The starting design is a 73-residue helical minibinder with no well-defined placement on its target, the sulfur carrier protein FdhD from Brucella abortus biovar 1. All structures and all shifts in binding described here are computed, and none has been checked by experiment.

Target sequence: MTNQKISRDVHHLAHRMSGFQESSRIVPEEAPIAMSYNGTTQAVMMATPGDLEDFAIGFSLTENIVTRIEEIEALDIVAFESGIDIQMKLAKQPEQRLSARRRFMAGPVGCGLCGIDSIEQALRPLHPLEECSTTFTTRDIAAAVASLGAAQALNAKTHATHGAGFFRPGEGLFAVREDIGRHNALDKLIGAVAREGLLAEEGIVAITSRVSVEMVQKAVMLGVPVLAAISAPTALAIRTAEAANLTLVALVRDEEFDIYTHCGRIIES

Starting design: GDAENEARYRRILESLKNRAKLFVANDSDPEHHKFVYKLLREILESLEKKGKITEDQKRIIVEELKKILLDNQ

This is the structural model for those sequences.
């Protein structure tokens, strides 16, 4: 671990019914995090600088840079004054695949037959979830979201981070990850699930944020059958979840929620 | 050799330019742009010290990143 702080106590001037008062509050840290593969930086994101091994693994899986965690042969977290570089060494096959993606992105503008976005989509396909017999109860949905909220230690201090959690019925919450960015929190969770070797098809991913199409894509890449969110999805997220055989549950409040796709996976308890 | 070093330099330059453009497209906060610029400069300085890029190559990459992250505010 790099000893990076994930939160900071800051002084402020509070306005209360009694007037101004000097006070303090814990806020989350935010730093640029680079993802580098074989000496070349692939991405930079603003993130809370914790759970960085999980973050790198999850990002690599959900961006289809690797298909298995073992394809990351080495991972070094290097701290600089201004942020963090996560330096990864890829196996030969994923390295060659990533190099091919880079050449397409740097190639001549105006391919004529397809744009760069179309080429990138062909290189990073989203495969629908396979059929599975696993079902979950309405109480499992409520428990997944409630247990996530109870386990968000950084949010409890800061009130300023998103959470993602992996819940298995009858067993509870196995992992919780937090970040200032909703996509980062989910990537960290996915990395944690993959690193622990958990069977994604047996659980529910719970998130605290809105459901964008990227969040659906990440859940499908993990292989989880249910994504349950506190906030609302976009129409594109719903269509994507339907096409990918993902059960999308949203607006979860206590025992109440809306099921948008593949509702047969959820059984009333 | 020199061909391998030139290929590595071009790969680093194009990768960082494309990633910086994508970052700016998805994050409009100029303070975030400044933090990212500073980190990428530190990474490039580390690569130069390790002999992976030359001082001239680093300067060119830094100038391009500055244009993307700082000068297009």
């Amino acid at each position: 671990m790099t000893n990076q702080k994930i939160s900071r106590d800051v002084h402020h001037l509070a306005h209360r019914m009694s007037g101004f008062q000097e006070s303090s509050r814990i806020v989350p840290e935010e730093a640029p995090i680079a993802m580098s593969y074989n000496g070349t930086t692939q991405a930079v994101m603003m993130a809370t600088p914790g759970d960085l091994e999980d973050f790198a693994i999850g990002f690599s899986l959900t961006e289809n840079i690797v298909t298995r965690i073992e394809e990351i042969e080495a991972l070094d977290i290097v701290a600089f004054e201004s942020g963090i570089d996560i330096q990864m060494k890829l196996a030969k096959q994923p390295e060659q695949r990533l190099s091919a993606r880079r050449r397409f992105m740097a190639g001549p503008v105006g391919c004529g037959l397809c744009g760069i976005d179309s080429i990138e989509q062909a290189l990073r396909p989203l495969h629908p979830l396979e059929e599975c017999s696993t079902t979950f109860t309405t109480r499992d949905i409520a428990a997944a979201v409630a247990s996530l909220g109870a386990a968000q230690a950084l949010n409890a201090k800061t009130h300023a981070t998103h959470g993602a959690g992996f819940f298995r019925p009858g067993e509870g919450l196995f992992a919780v990850r937090e970040d200032i960015g909703r996509h980062n929190a989910l990537d960290k969770l996915i990395g944690a699930v993959a690193r622990e070797g958990l069977l994604a098809e047996e659980g529910i991913v719970a998130i605290t944020s809105r459901v964008s199409v990227e969040m659906v894509q990440k859940a499908v890449m993990l292989g989880v059958p249910v994504l349950a969110a506190i906030s609302a999805p976009t129409a594109l997220a719903i269509r994507t979840a339907e096409a990918a055989n993902l059960t999308l549950v949203a607006l979860v409040r206590d025992e109440e929620f809306d099921i948008y796709t593949h509702c047969g996976r959820i059984i009333e308890s | 050799g020199d061909a391998e070093n030139e290929a590595r330099y071009r790969r680093i330059l194009e990768s960082l330019k494309n990633r910086a453009k994508l970052f700016v497209a998805n994050d409009s906060d100029p303070e975030h742009h400044k933090f990212v610029y500073k980190l990428l400069r530190e990474i490039l300085e580390s690569l130069e010290k390790k002999g992976k890029i030359t001082e001239d190559q680093k300067r060119i990459i830094v100038e391009e990143l500055k244009k993307i992250l700082l000068d297009n505010q």

## Design 1: E42L

E42, on the binder's second helix, becomes leucine; with the start unsettled, the glutamate has no assignable partners. The change is predicted to weaken binding, and the start remains the running best. The variant also lacks a reliable placement, so contacts cannot explain the loss.

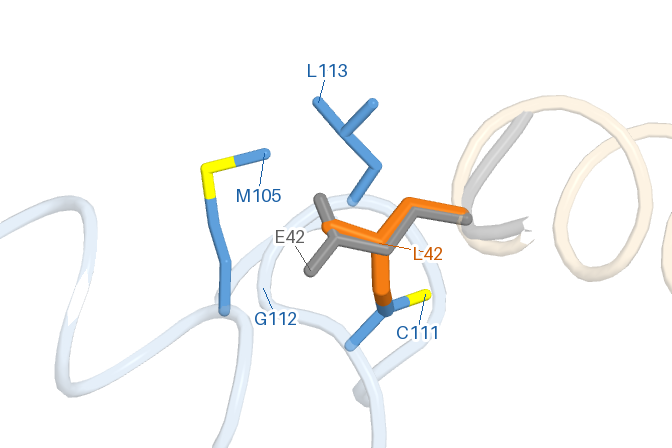
E42L near target M105, C111, G112 and L113, with the old binder laid onto the new pose, the old side chain gray, the new one orange and target residues blue. Only one of the repeated predictions is pictured each time, with dashes for its possible hydrogen bonds; the text counts only contacts that most of the models share.

## Design 2: E14D

On the first helix, E14, whose contacts are likewise unknown, is shortened to aspartate. Predicted binding stays about the same, and the change is set aside. The charge is preserved, and the binder's position remains uncertain.

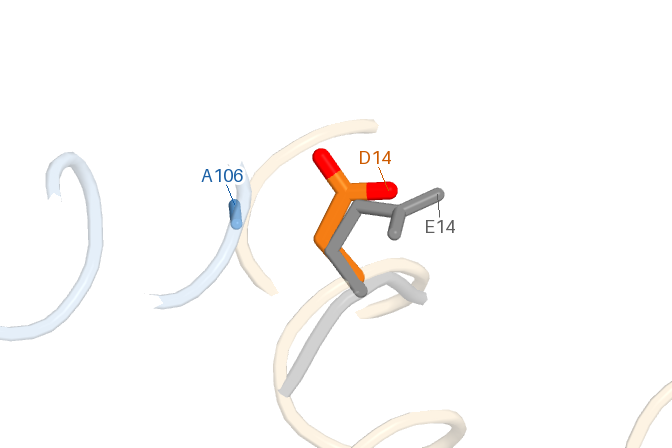
E14D shown with target A106.

## Design 3: E14S

The same E14 becomes a small, neutral serine. This leaves predicted binding essentially unchanged, so the start stands. No clear pose emerges, and neither length nor charge seems to matter much here in this background.

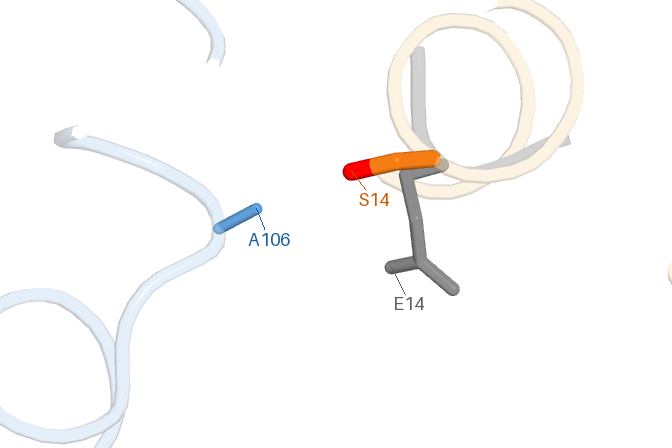
E14S shown with target A106.

## Design 4: L22Q

Glutamine replaces L22, a first-helix leucine with no contacts that can be trusted. The change is predicted to strengthen binding greatly, and this design becomes the running best. The binder now takes a defined position, yet Q22 has no consistent partner on the target, so direct contacts do not explain the gain. A polar side chain may suit this spot better than a hydrophobic one.

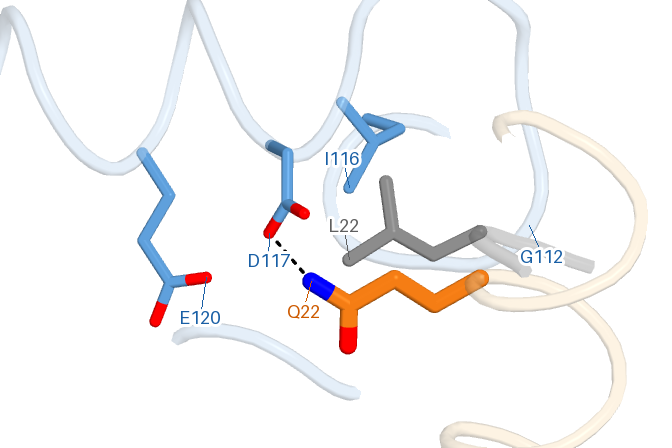
L22Q shown with target G112, I116, D117 and E120.

## Design 5: E42Q

With Q22 in place, binder E42 becomes glutamine. The glutamate lies against target F80, E81 and S82, hydrogen bonding to the backbone of E81 and S82 and to the serine's side chain, despite the like charge on E81. Binding is predicted to weaken sharply, and E42 stays. The variant has no dependable pose. A carboxylate probably accepts these hydrogen bonds better than an amide, by enough to outweigh the repulsion.

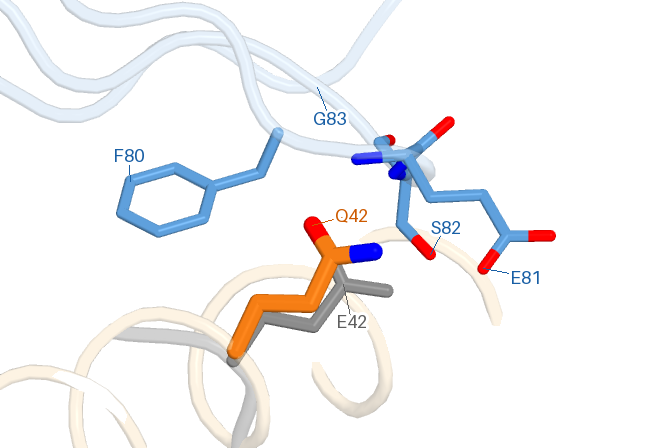
E42Q laid onto the earlier design's pose, beside target F80, E81, S82 and G83.

## Design 6: E42R

Arginine now replaces E42, reversing the charge that faces target E81 and S82. A large weakening of binding is predicted, and the running best holds. The binder again loses its defined placement. Although arginine could in principle pair with target E81, its side chain donates hydrogen bonds, and this loop appears to need an acceptor.

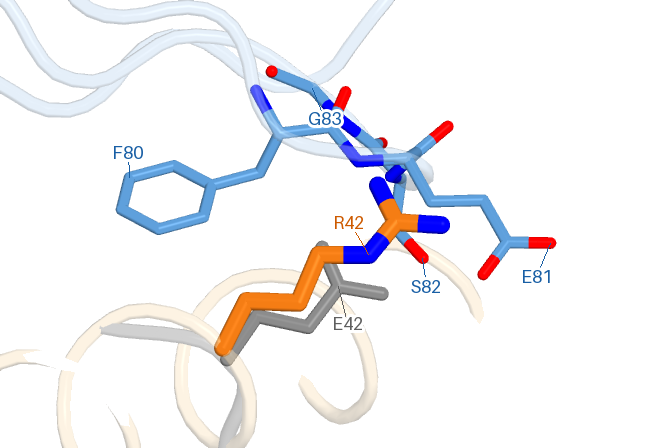
E42R laid onto the earlier design's pose, beside target F80, E81, S82 and G83.

## Design 7: L16H

First-helix L16, which rests on target T41, becomes histidine. This is predicted to strengthen binding, and H16 joins Q22 in the running best. The histidine only grazes T41, so added packing does not account for the result. Its polar ring may be a better neighbor for the threonine hydroxyl.

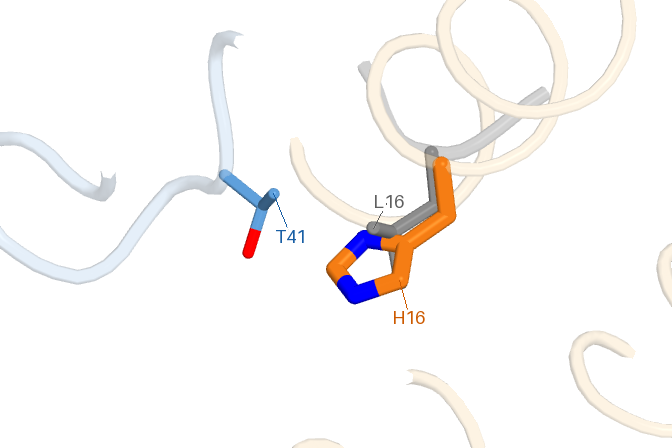
L16H beside target T41.

## Design 8: L39Y

Tyrosine replaces L39, which reaches from the second helix in among target P32, I33, F80, G83 and I84. The change is predicted to weaken binding severely and is dropped. No reliable pose remains. The likely cause is that this largely hydrophobic patch cannot accommodate a larger ring with a hydroxyl at its tip.

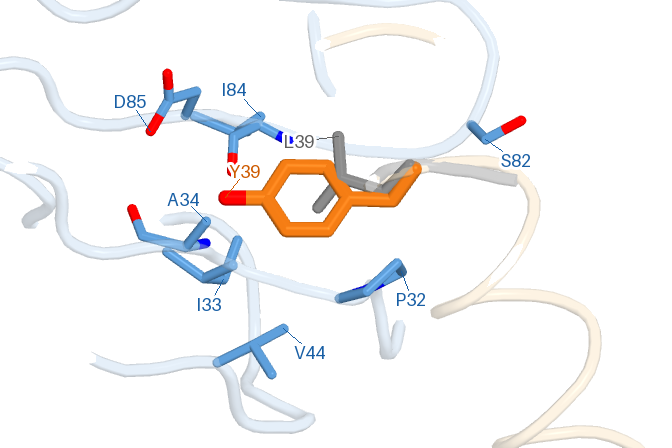
L39Y laid onto the earlier design's pose, among target P32, I33, A34, V44, S82, I84 and D85.

## Design 9: E42W

Binder E42, hydrogen bonded to the target loop at E81 and S82 and touching F80, becomes tryptophan. Predicted binding is far weaker, so glutamate is kept. W42 contacts only target F80, and binder S46 loses its own contact with that ring. Aromatic packing seems a poor substitute for the lost hydrogen bonds.

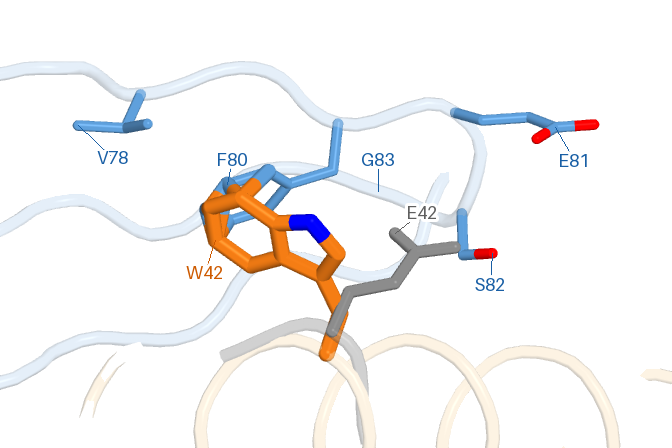
E42W shown with target V78, F80, E81, S82 and G83.

## Design 10: L40N

L40 on the second helix, in only marginal contact with target T41, becomes asparagine. The substitution is predicted to weaken binding greatly and is not carried forward. The binder's placement becomes uncertain, which so slight a contact hardly explains. Leucine may support the binder's own fold, whereas asparagine is polar and a poor helix former.

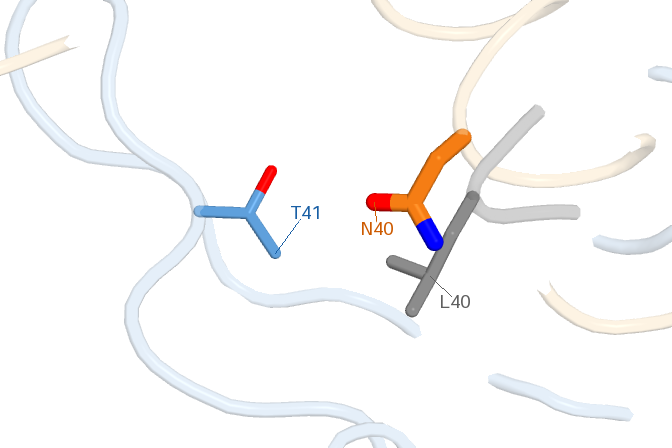
L40N shown with target T41.

## Design 11: E42Q with H16

Glutamine again replaces E42 at target F80, E81 and S82, this time in a binder carrying H16. Binding is predicted to weaken, leaving the running best as it is. Q42 still touches F80 and bonds to the S82 backbone, but the hydrogen bonds to the E81 backbone and S82 side chain are gone. This suggests that an amide can do only part of the carboxylate's job.

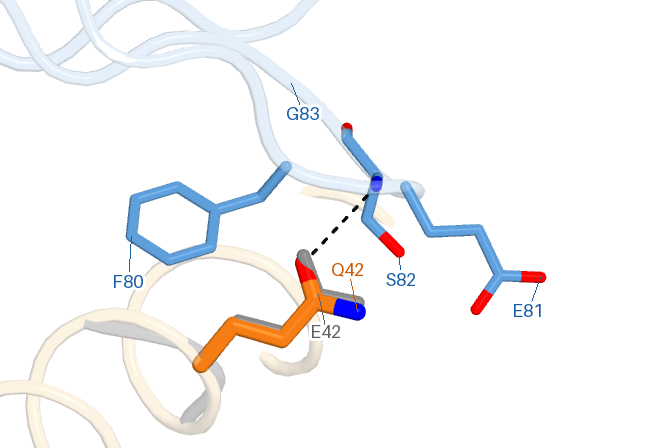
E42Q beside target F80, E81, S82 and G83.

## Design 12: Q22H

Binder Q22, which in the current running best touches target D117 and hydrogen bonds to it, becomes histidine. The prediction is for little difference in binding, and Q22 is retained. H22 keeps the contact without the hydrogen bond, so that bond appears dispensable and either polar residue seems acceptable.

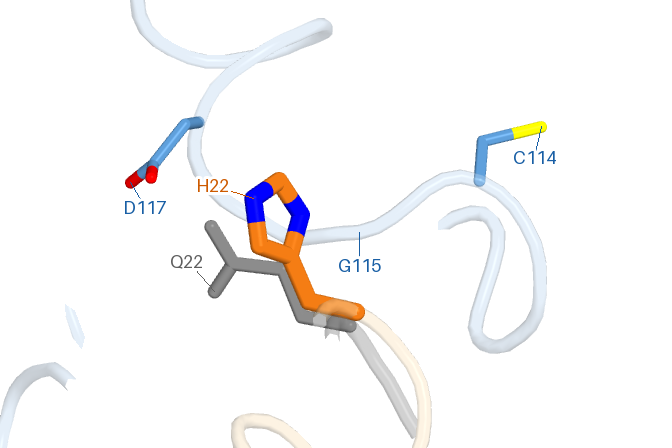
Q22H shown with target C114, G115 and D117.

## Design 13: I43L

Second-helix I43, set against target F80 and D85, becomes its isomer leucine. The swap is predicted to weaken binding substantially, and isoleucine stays. L43 touches the same residues, but binder L39 loses contact with target I33. Moving the side chain's branch point may disturb the neighboring fit, though the contacts only partly explain a loss this large.

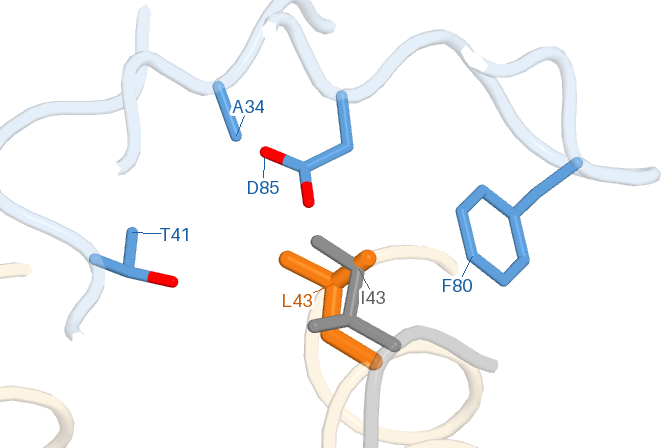
I43L shown with target A34, T41, F80 and D85.

## Design 14: L39K

Lysine takes the place of L39 among target P32, I33, F80, G83 and I84. Much weaker binding is predicted, and the change is discarded. The binder adopts a different pose, where K39 meets target A34, T41 and V44 and forms a salt bridge with D85. The original patch probably disfavors a buried charge, and the new ion pair does not appear to compensate.

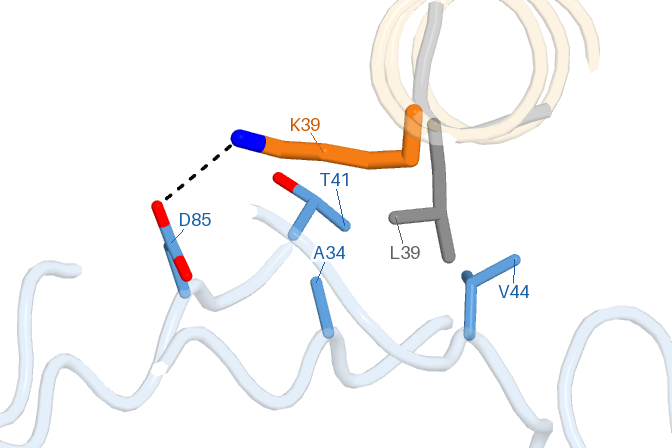
L39K with the old binder laid onto the new pose, beside target A34, T41, V44 and D85.

## Design 15: R19A

First-helix R19, which lies along target Q42 and A43 and hydrogen bonds to the Q42 backbone, is cut back to alanine. The change is predicted to strengthen binding and enters the running best. A19 touches only A43. Elsewhere, binder H16 now packs and hydrogen bonds with target T41, and binder L39 reaches target S82, while binder H32 stops packing against target E30. A small side chain plausibly lets the helix settle more snugly on the target strand.

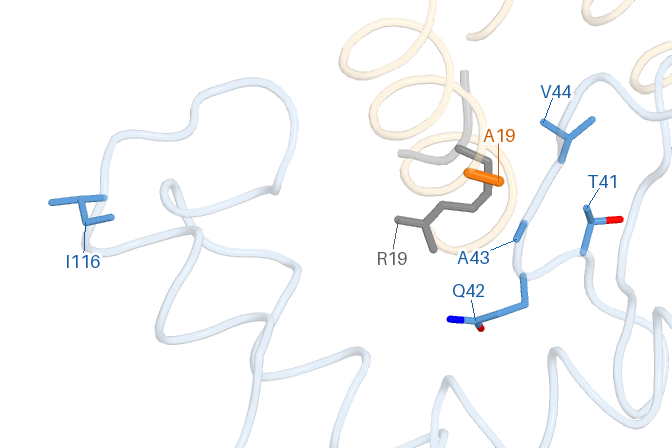
R19A shown with target T41, Q42, A43, V44 and I116.

## Design 16: A19Y

Binder A19, resting on target A43, is enlarged to tyrosine. This is predicted to weaken binding greatly, so alanine remains. Y19 spreads over target Q42, A43 and V44 and bonds to the V44 backbone, while binder H32, F35 and L40 gain packing with target E30, M46 and V44, respectively. However, binder H16 loses its hydrogen bond to target T41, and binder F23 leaves target V44 and M45. Bulk here probably displaces the first helix from contacts worth more than those gained.

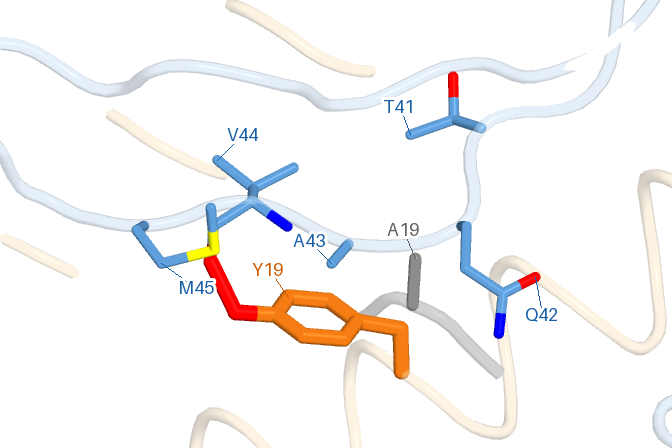
A19Y shown with target T41, Q42, A43, V44 and M45.

## The best design and what FdhD favors

Design 15 is the best overall. It carries L16H, R19A and L22Q, has a confidently modelled interface, and is predicted to bind far more strongly than the start.

Final sequence: GDAENEARYRRILESHKNAAKQFVANDSDPEHHKFVYKLLREILESLEKKGKITEDQKRIIVEELKKILLDNQ

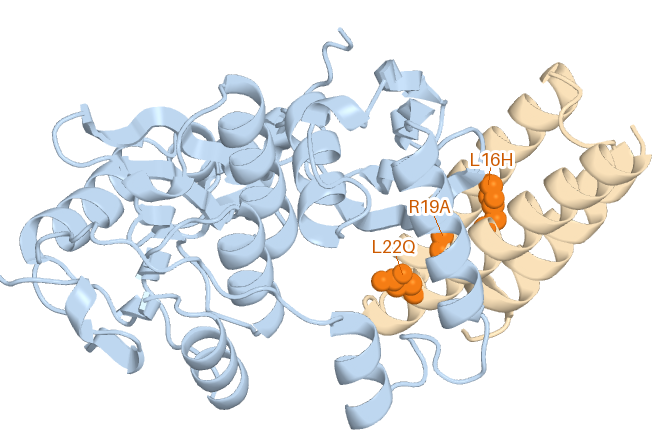
The whole final complex, with the target pale blue, the binder pale orange and the side chains that differ from the start as orange spheres.

The predictions favor a second helix with leucine at 39 in the patch around target P32, F80 and I84, isoleucine at 43 against target F80 and D85, and glutamate at 42 to accept hydrogen bonds from the target's E81–S82 loop. Binder H32, F35, V36 and S46 extend this face to target E30, P32, V44 and F80, respectively. Leucine is preferred to asparagine at 40, perhaps for the fold's sake.

On the first helix, they favor a small residue at 19 over target A43, histidine at 16 beside target T41, and a polar residue, glutamine or histidine, at 22. Binder I12, S15 and F23 line the same target stretch, from T40 to M46, though none is varied here.

The changes to avoid are bulk at 19, leucine at 22, a large ring or positive charge at 39, altered branching at 43, and replacing E42 merely because a like charge lies nearby.